# Minibinder edits against a Streptomyces xylanase

The target is an endo-1,4-beta-xylanase from an unclassified Streptomyces, possibly a single domain of it.

Target sequence: MGEEYIDEAFRAAHRADPKARLFLNEYGVEEEGERWDALYDLVKRLKERGVPIDGVGLQNHEYAPGDRTDPETFRSHVRDLAELGVQARVSEMDVPIGEDEEDGRQTQADEMAGKLRVCLEEPNCTSFSTWGFTDRYGSTADTKIYPPRTADSLPWDAALRPKLAYERLLEAFDEA

Starting minibinder: KPFLIFPFEIPLENGKYLSIYIYIDSNNKLRILVYLDDDDDDDDVFVFRIPTDDVREIIINLRR

All structures here are computed, and every effect on binding is judged from those models rather than measured.

## The binder's first and fifth strands

Q: What happens with isoleucine in place of the binder's Leu4 and serine in place of its Arg56?

A: The candidate ranks lower than the starting design. Leu4, in the first strand, packs against the target's Leu116, Phe128 and Phe173, while Arg56, in the fifth, forms a salt bridge with the target's Asp17. The edited binder has no reliable pose, and neither edit can be singled out.

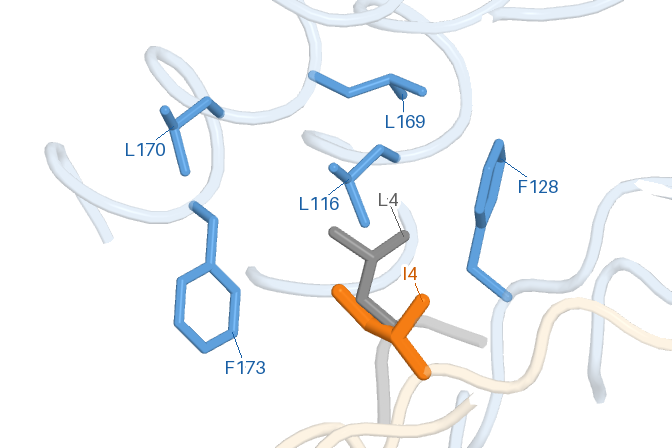
Isoleucine in place of Leu4 near the target's Leu116, Phe128 and Phe173, with the old side chain gray, the new one orange and target residues blue. The close-ups each come from a single predicted structure, whose polar contacts are dashed; the description keeps to bonds found in a majority of the models.

Q: How does the binder fare with alanine in place of Pro2, phenylalanine in place of Pro7, leucine in place of Ile58 and tyrosine in place of Leu62?

A: It is predicted to bind far worse. All the original residues touch the target: Pro2 near Leu120, Pro7 at Thr130, Ile58 against Ala20 and Leu22, and Leu62 against Ile6, Leu24 and Leu42. With no dependable model of the complex, the cause stays open.

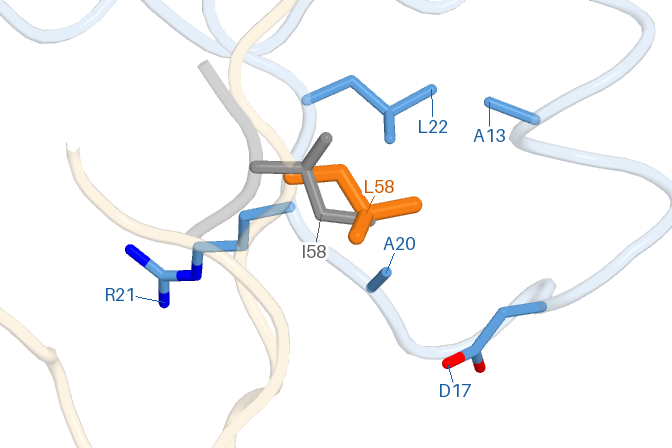
Leucine in place of Ile58 beside the target's Ala13, Ala20 and Leu22.

Q: What about histidine in place of the binder's Phe6?

A: The predicted effect is negative. Phe6 lies in the first strand among the target's Thr130, Phe133, Pro155, Tyr166 and Leu169. The new pose is uncertain, but a smaller, more polar ring plausibly suits this largely hydrophobic site less well.

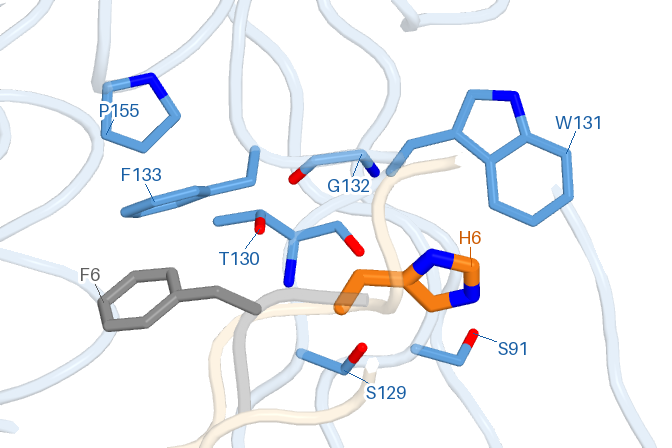
Histidine in place of Phe6, laid onto the earlier pose, near the target's Thr130, Phe133 and Pro155.

Q: What comes of asparagine in place of the binder's Pro2 with alanine in place of its Glu57?

A: Predicted affinity falls. Pro2, just before the first strand, rests on the target's Cys119, Leu120, Thr126 and Ser127. Glu57, in the fifth strand, makes a salt bridge with the target's Arg89 that alanine cannot form. No convincing pose emerges to separate the two effects.

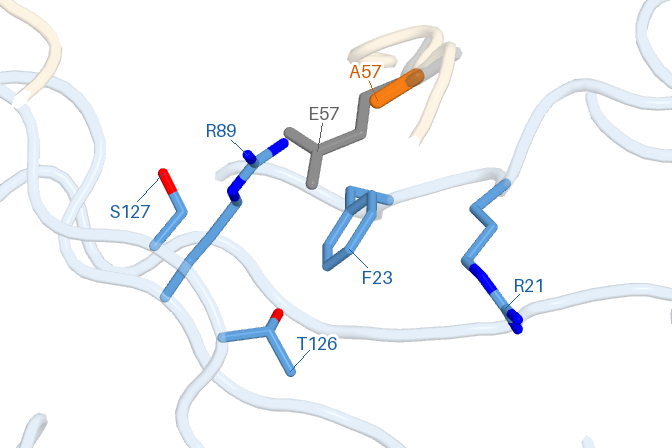
Alanine in place of Glu57 near the target's Arg21, Phe23 and Arg89.

Q: And asparagine in place of Pro2 on its own?

A: This edit is predicted to be harmful. The binder again cannot be placed reliably, so the previous result need not reflect the alanine. Proline's rigid, nonpolar ring may suit the target's Cys119 and Leu120 better than a flexible amide does.

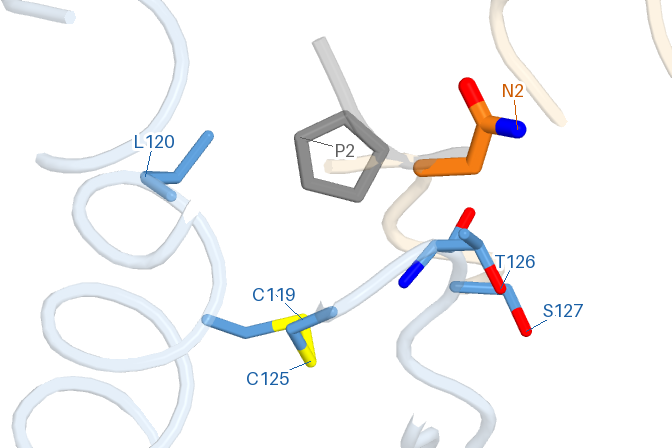
Asparagine in place of Pro2, laid onto the earlier pose, near the target's Cys119, Leu120 and Thr126.

Q: What is the effect of tyrosine in place of the binder's Phe6 and leucine in place of its Ile60?

A: The candidate ranks far lower, and its pose is unresolved. Tyrosine adds a hydroxyl to the ring that sits by the target's Phe133 and Tyr166. Leucine shifts the branch point of a fifth-strand residue that packs on the target's Ala9 and Phe10. Either could disturb a close fit.

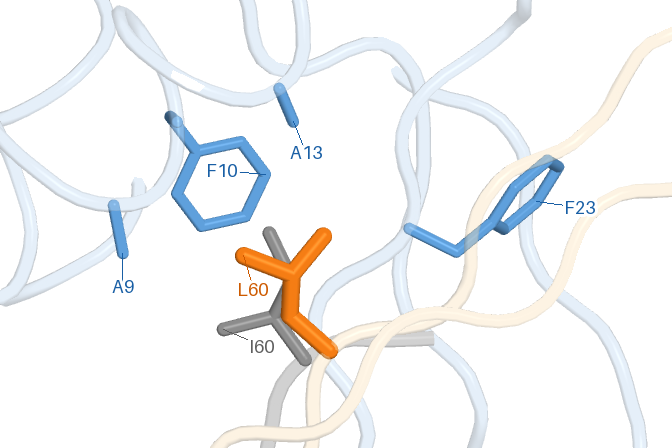
Leucine in place of Ile60 beside the target's Ala9, Phe10 and Ala13.

Q: Suppose the binder takes tyrosine in place of Phe3, arginine in place of Ser26, threonine in place of Arg56 and leucine in place of Ile59?

A: It is predicted to bind far better and becomes the best design so far, carrying all four edits forward. Tyr3 keeps the backbone hydrogen bonds to the target's Thr126 and Phe128, and loop position 26 has no steady contact before or after. Thr56 gives up the salt bridge to the target's Asp17 but keeps its backbone bond to Arg21. Leu59 trades the target's Phe23 for Arg89 while staying on Asn25, and the binder's Glu57 gains a hydrogen bond to the target's Thr126. No single edit can take the credit, though the salt bridge from position 56 appears dispensable.

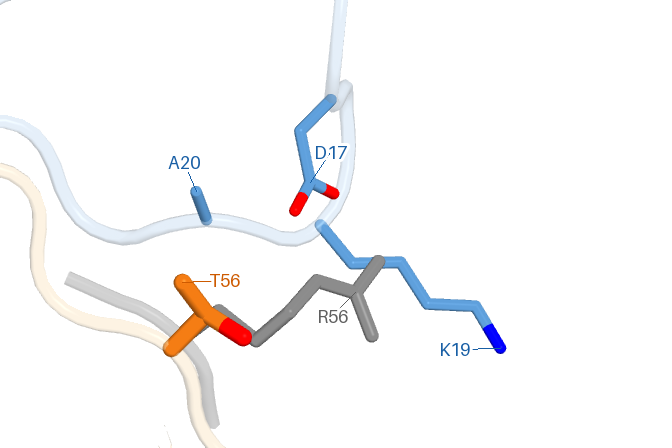
Threonine in place of Arg56 near the target's Asp17, Lys19 and Ala20.

## The binder's terminal segments

Q: How does phenylalanine in place of the binder's Leu4 compare with the best design so far?

A: Predicted affinity falls sharply, and the complex cannot be modelled with confidence. Leucine nestles among the target's Leu116, Phe128 and Phe173. Phenylalanine is also hydrophobic, so its bulk and flat shape are the likelier problem.

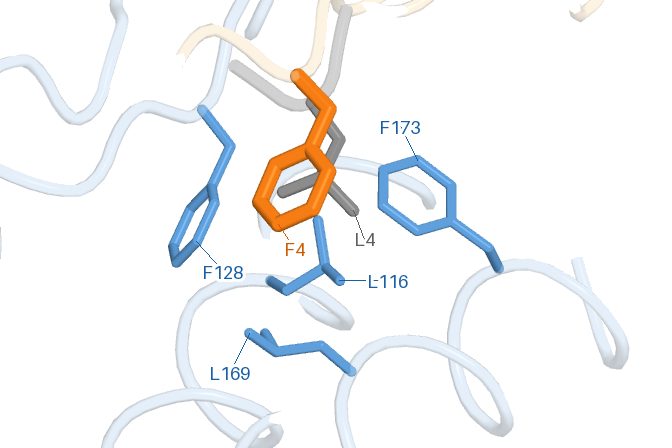
Phenylalanine in place of Leu4 among the target's Leu116, Phe128, Leu169 and Phe173.

Q: What follows from valine in place of the binder's Pro2 and arginine in place of its Phe48?

A: The pair ranks lower. Val2 keeps proline's contacts and adds the target's Ser127. Arg48, in the fourth strand, reaches the target's Trp131, where phenylalanine had no steady partner. However, the binder's Lys1 loses its packing on the target's Leu120 and its hydrogen bond to the Phe173 backbone, and the binder's Phe8 leaves the target's Thr134. A loosened N-terminus may outweigh the gains.

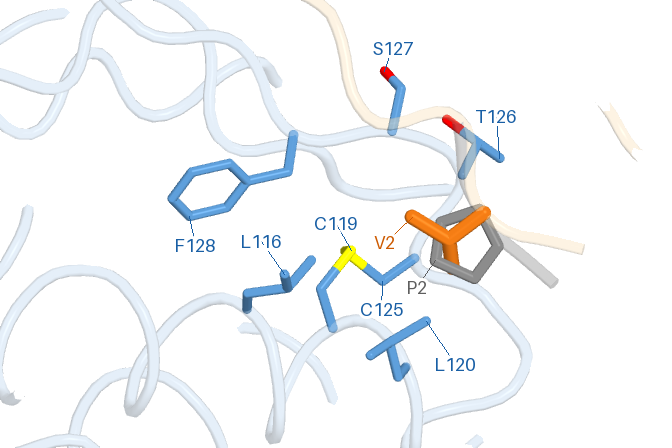
Valine in place of Pro2 near the target's Cys119, Leu120, Thr126 and Ser127.

Q: What does threonine in place of the binder's Asn61 do?

A: The candidate is predicted to bind worse. In the loop after the fifth strand, either residue hydrogen-bonds to the target's Asn25. Farther away, the binder's Pro7 gains the target's Ser129 and its Pro11 loses the target's Tyr137. These shifts offer no clear explanation.

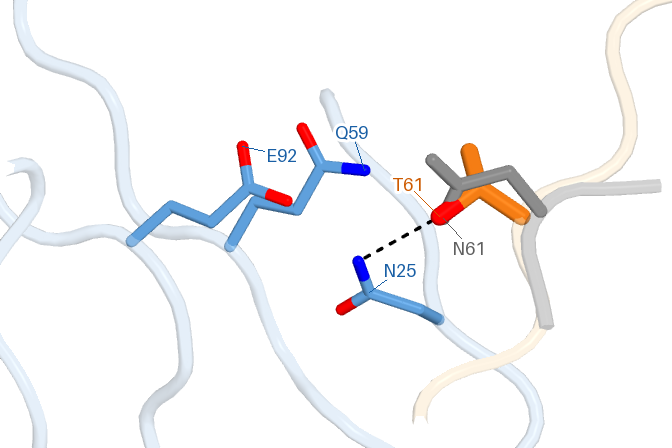
Threonine in place of Asn61 near the target's Asn25, Gln59 and Glu92.

Q: What about leucine in place of the binder's Phe6?

A: The predicted effect is strongly negative. Leucine still touches the target's Thr130, Phe133 and Tyr166, but no longer Pro155 or Leu169. The binder's Leu4 also loses the target's Leu116, and its Glu57 loses hydrogen bonds to the target's Thr126 and Ser127. Together with the histidine result, this suggests that the site needs both the size and the nonpolar character of a phenyl ring.

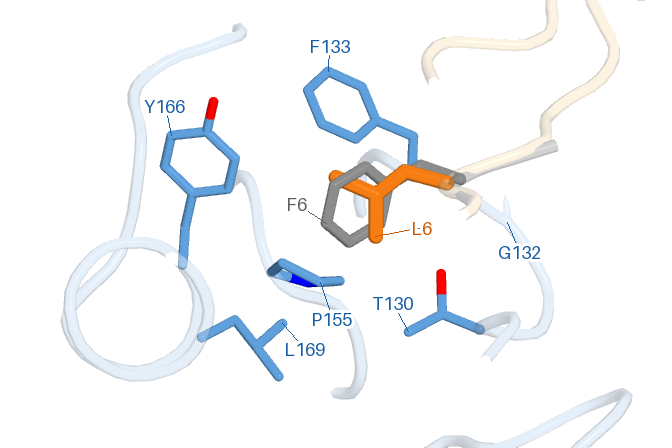
Leucine in place of Phe6 among the target's Phe133, Pro155, Tyr166 and Leu169.

## Around the target's Phe23 and Phe133

Q: How does phenylalanine in place of the binder's Leu59 fare?

A: It ranks lower. The ring keeps the target's Asn25 and Arg89 and adds Phe23 and Ser91, while the binder's Glu57 loses its hydrogen bond to the target's Thr126. Extra bulk may nudge the fifth strand out of position, so touching more of the target need not help.

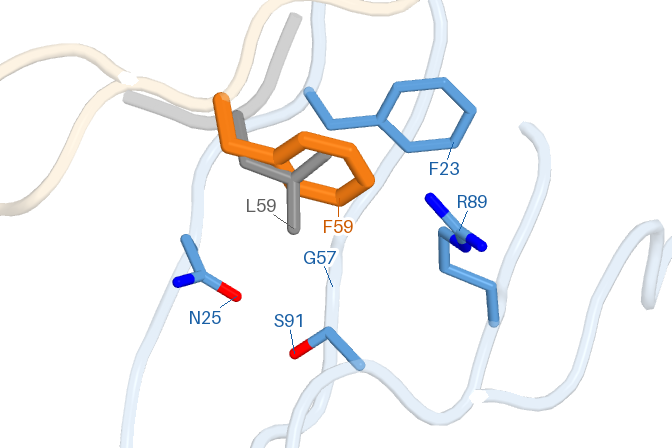
Phenylalanine in place of Leu59 near the target's Phe23, Asn25, Arg89 and Ser91.

Q: And arginine in place of the binder's Phe48 with isoleucine in place of its Leu59?

A: Predicted affinity falls. Arg48 again meets the target's Trp131, and Ile59 adds the target's Phe23 to leucine's contacts. The binder's Pro11 loses the target's Tyr137, and the bond from its Glu57 to the target's Thr126 disappears, as it does with Phe59. Leucine's shape may seat this strand better, though the edit is not isolated here.

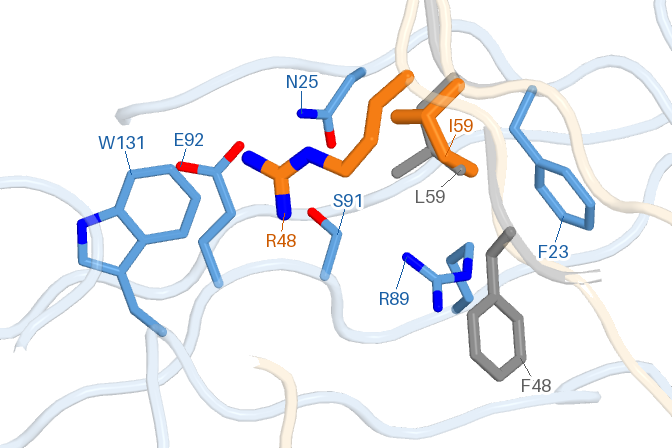
Isoleucine in place of Leu59 and arginine in place of Phe48, with the target's Phe23, Asn25, Arg89 and Trp131.

Q: What happens with methionine in place of both Pro2 and Ile58 in the binder?

A: The combination is predicted to be very harmful, and it yields no trustworthy pose. Pro2 rests on the target's Cys119 and Leu120, and Ile58 on the target's Ala20 and Leu22. A long, flexible chain may fit either spot less well than the compact original.

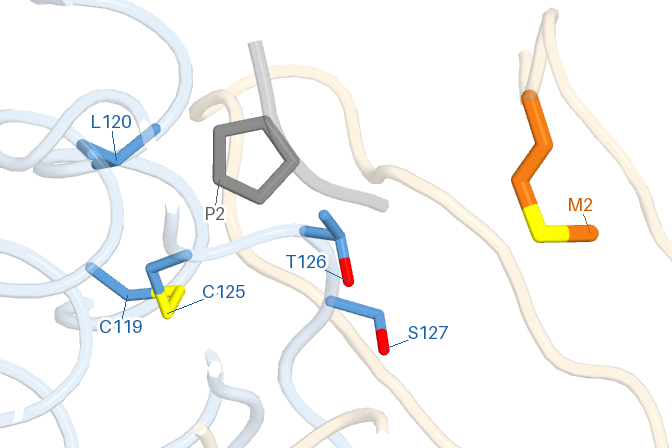
Methionine in place of Pro2, laid onto the earlier pose, near the target's Cys119, Leu120 and Thr126.

Q: What if the binder has methionine in place of Phe6, tryptophan in place of Phe8, threonine in place of Glu9 and glutamate in place of Ile60?

A: It ranks far lower, with its placement in doubt. The edits remove the ring at position 6, enlarge the ring that lies along the target's Gly132, Phe133, Thr134 and Tyr137, and put a charge where Ile60 meets the target's nonpolar Ala9 and Phe10. Any of these could be costly. The binder's Glu9 only grazes the target's Tyr137.

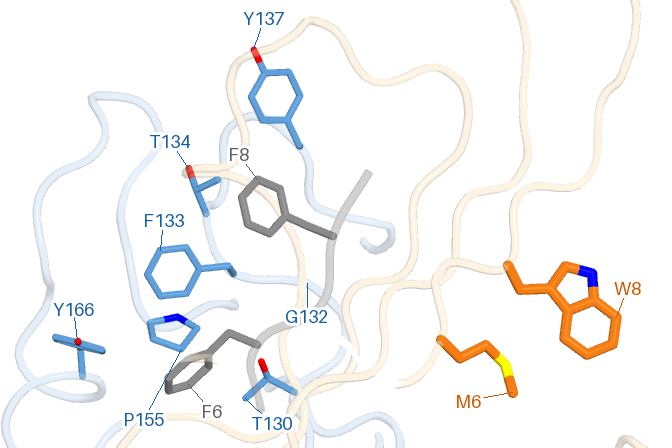
Methionine in place of Phe6 and tryptophan in place of Phe8, laid onto the earlier pose, near the target's Phe133, Tyr137 and Tyr166.

## The target's arginines and aromatic residues

Q: What results from lysine in place of the binder's Glu9 and aspartate in place of its Glu57?

A: Predicted affinity rises, and both edits join the best design so far. Lys9, in the first strand, merely brushes the target's Tyr137, as glutamate did. Asp57 gives up hydrogen bonds to the target's Thr126 and Ser127, but keeps the salt bridge with Arg89 and adds one with Arg21. The shorter acid seems well placed between these arginines, although the lysine may also contribute.

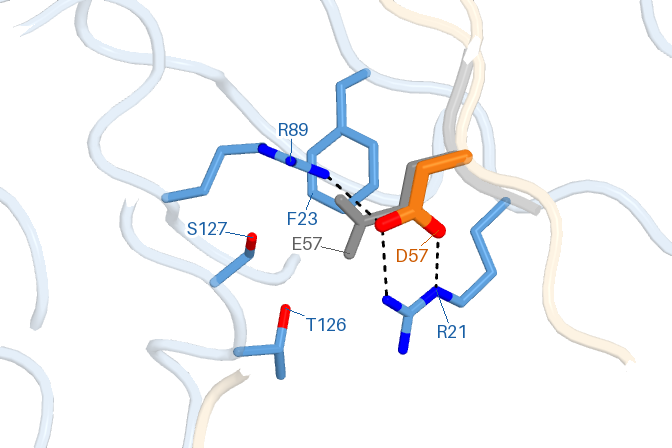
Aspartate in place of Glu57 near the target's Arg21, Phe23, Arg89 and Thr126.

Q: How about methionine in place of the binder's Leu4 and lysine in place of its Ile22?

A: This candidate is predicted to bind far worse. Met4 keeps leucine's partners and adds the target's Leu169. Lys22, in the second strand, still lies against the target's Phe133, bringing a charge to a hydrophobic contact. The binder's Lys1, Phe8 and Ile10 lose the target's Ala176, Thr134 and Tyr137 respectively. Either edit could be unsettling the first strand.

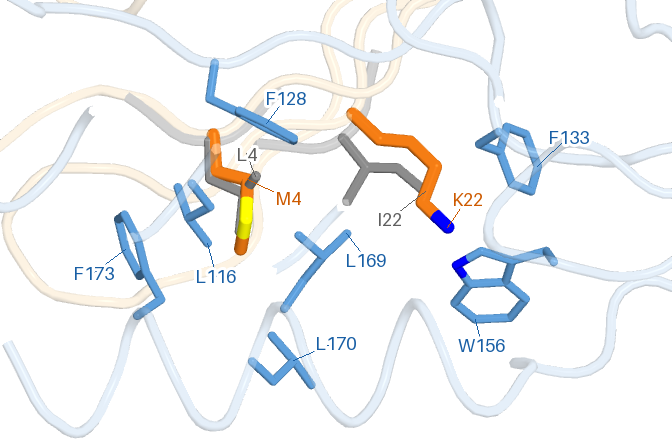
Methionine in place of Leu4 and lysine in place of Ile22, with the target's Leu116, Phe133, Leu169 and Phe173.

Q: What does arginine in place of the binder's Phe48 do alone?

A: The edit is predicted to be helpful and is carried forward. Arginine packs on the target's Trp131, where phenylalanine made no lasting contact, and the binder's Pro7 gains the target's Ser129. A long cationic side chain can lie favorably against an indole ring, which may explain the gain. The earlier losses involving Arg48 therefore probably came from the accompanying Val2 or Ile59, though the rest of the binder has since changed.

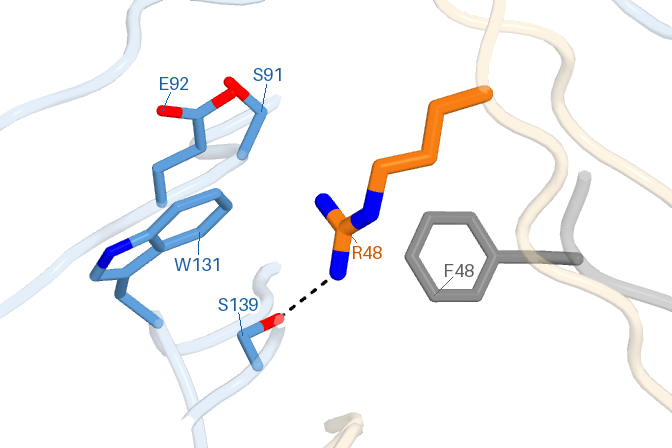
Arginine in place of Phe48, with the old binder laid onto the new pose, near the target's Glu92, Trp131 and Ser139.

Q: What is the outcome of valine in place of the binder's Pro2 with glutamine in place of its Phe8?

A: The predicted effect is negative. Val2 matches proline's contacts. Gln8 hydrogen-bonds to the backbone of the target's Phe133 and Thr134 but stops packing on Gly132. Despite new backbone bonds from the binder's Tyr3 and Pro7, its Lys1 lets go of the target's Leu120, Phe173 and Ala176. Lys1 loses contacts in both valine candidates, hinting that proline holds it in place, though losing the Phe8 ring may matter too.

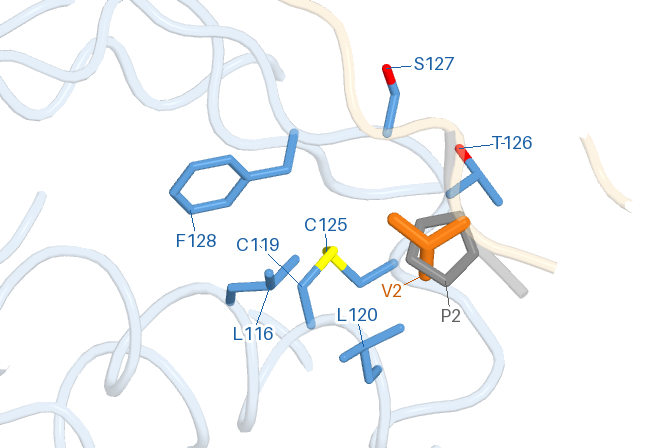
Valine in place of Pro2 beside the target's Cys119, Leu120, Thr126 and Ser127.

## The whole interface

The best design overall is the candidate that adds Arg48 alone, and it also carries Tyr3, Lys9, Arg26, Thr56, Asp57 and Leu59. It is predicted to bind far better than the starting design, with a confidently modelled interface.

Final sequence: KPYLIFPFKIPLENGKYLSIYIYIDRNNKLRILVYLDDDDDDDDVFVRRIPTDDVTDILINLRR

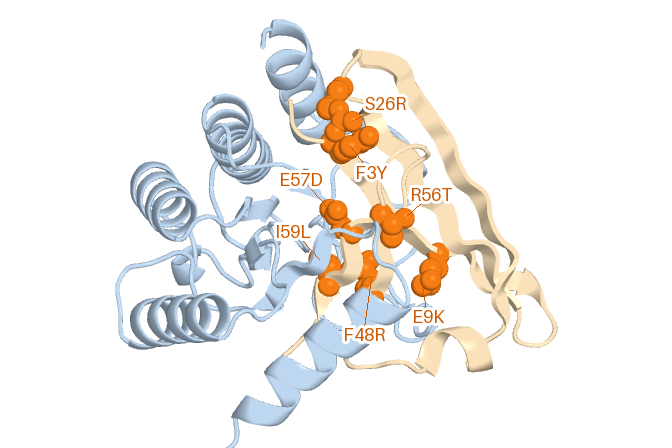
The final complex, with the target pale blue, the binder pale orange and side chains that differ from the start as orange spheres.

The predictions favor a binder that pairs two strands with the target through backbone hydrogen bonds: the first along the target's Thr126 to Gly132, and the fifth along its Arg21 to Asn25.

At the binder's N-terminal end, they favor rigid proline at position 2, leucine at 4 against the target's Leu116 and Phe128, and phenylalanine at 6 between its Phe133, Pro155 and Leu169. The binder's Phe8 and Ile22 supply further nonpolar cover for the target's Phe133, and arginine at 48 reaches the target's Trp131. In the fifth strand, the favored pattern is aspartate at 57 between the target's Arg21 and Arg89, leucine at 59, and asparagine just beyond at 61. Isoleucines at 58 and 60 fill nonpolar sites, although they were only ever changed alongside other residues.

The predictions argue against extra bulk at binder positions 4 and 59, a smaller or more polar residue at 6, and replacing Pro2. Less certainly, they also disfavor charges at 22 and 60, where the binder meets hydrophobic target residues.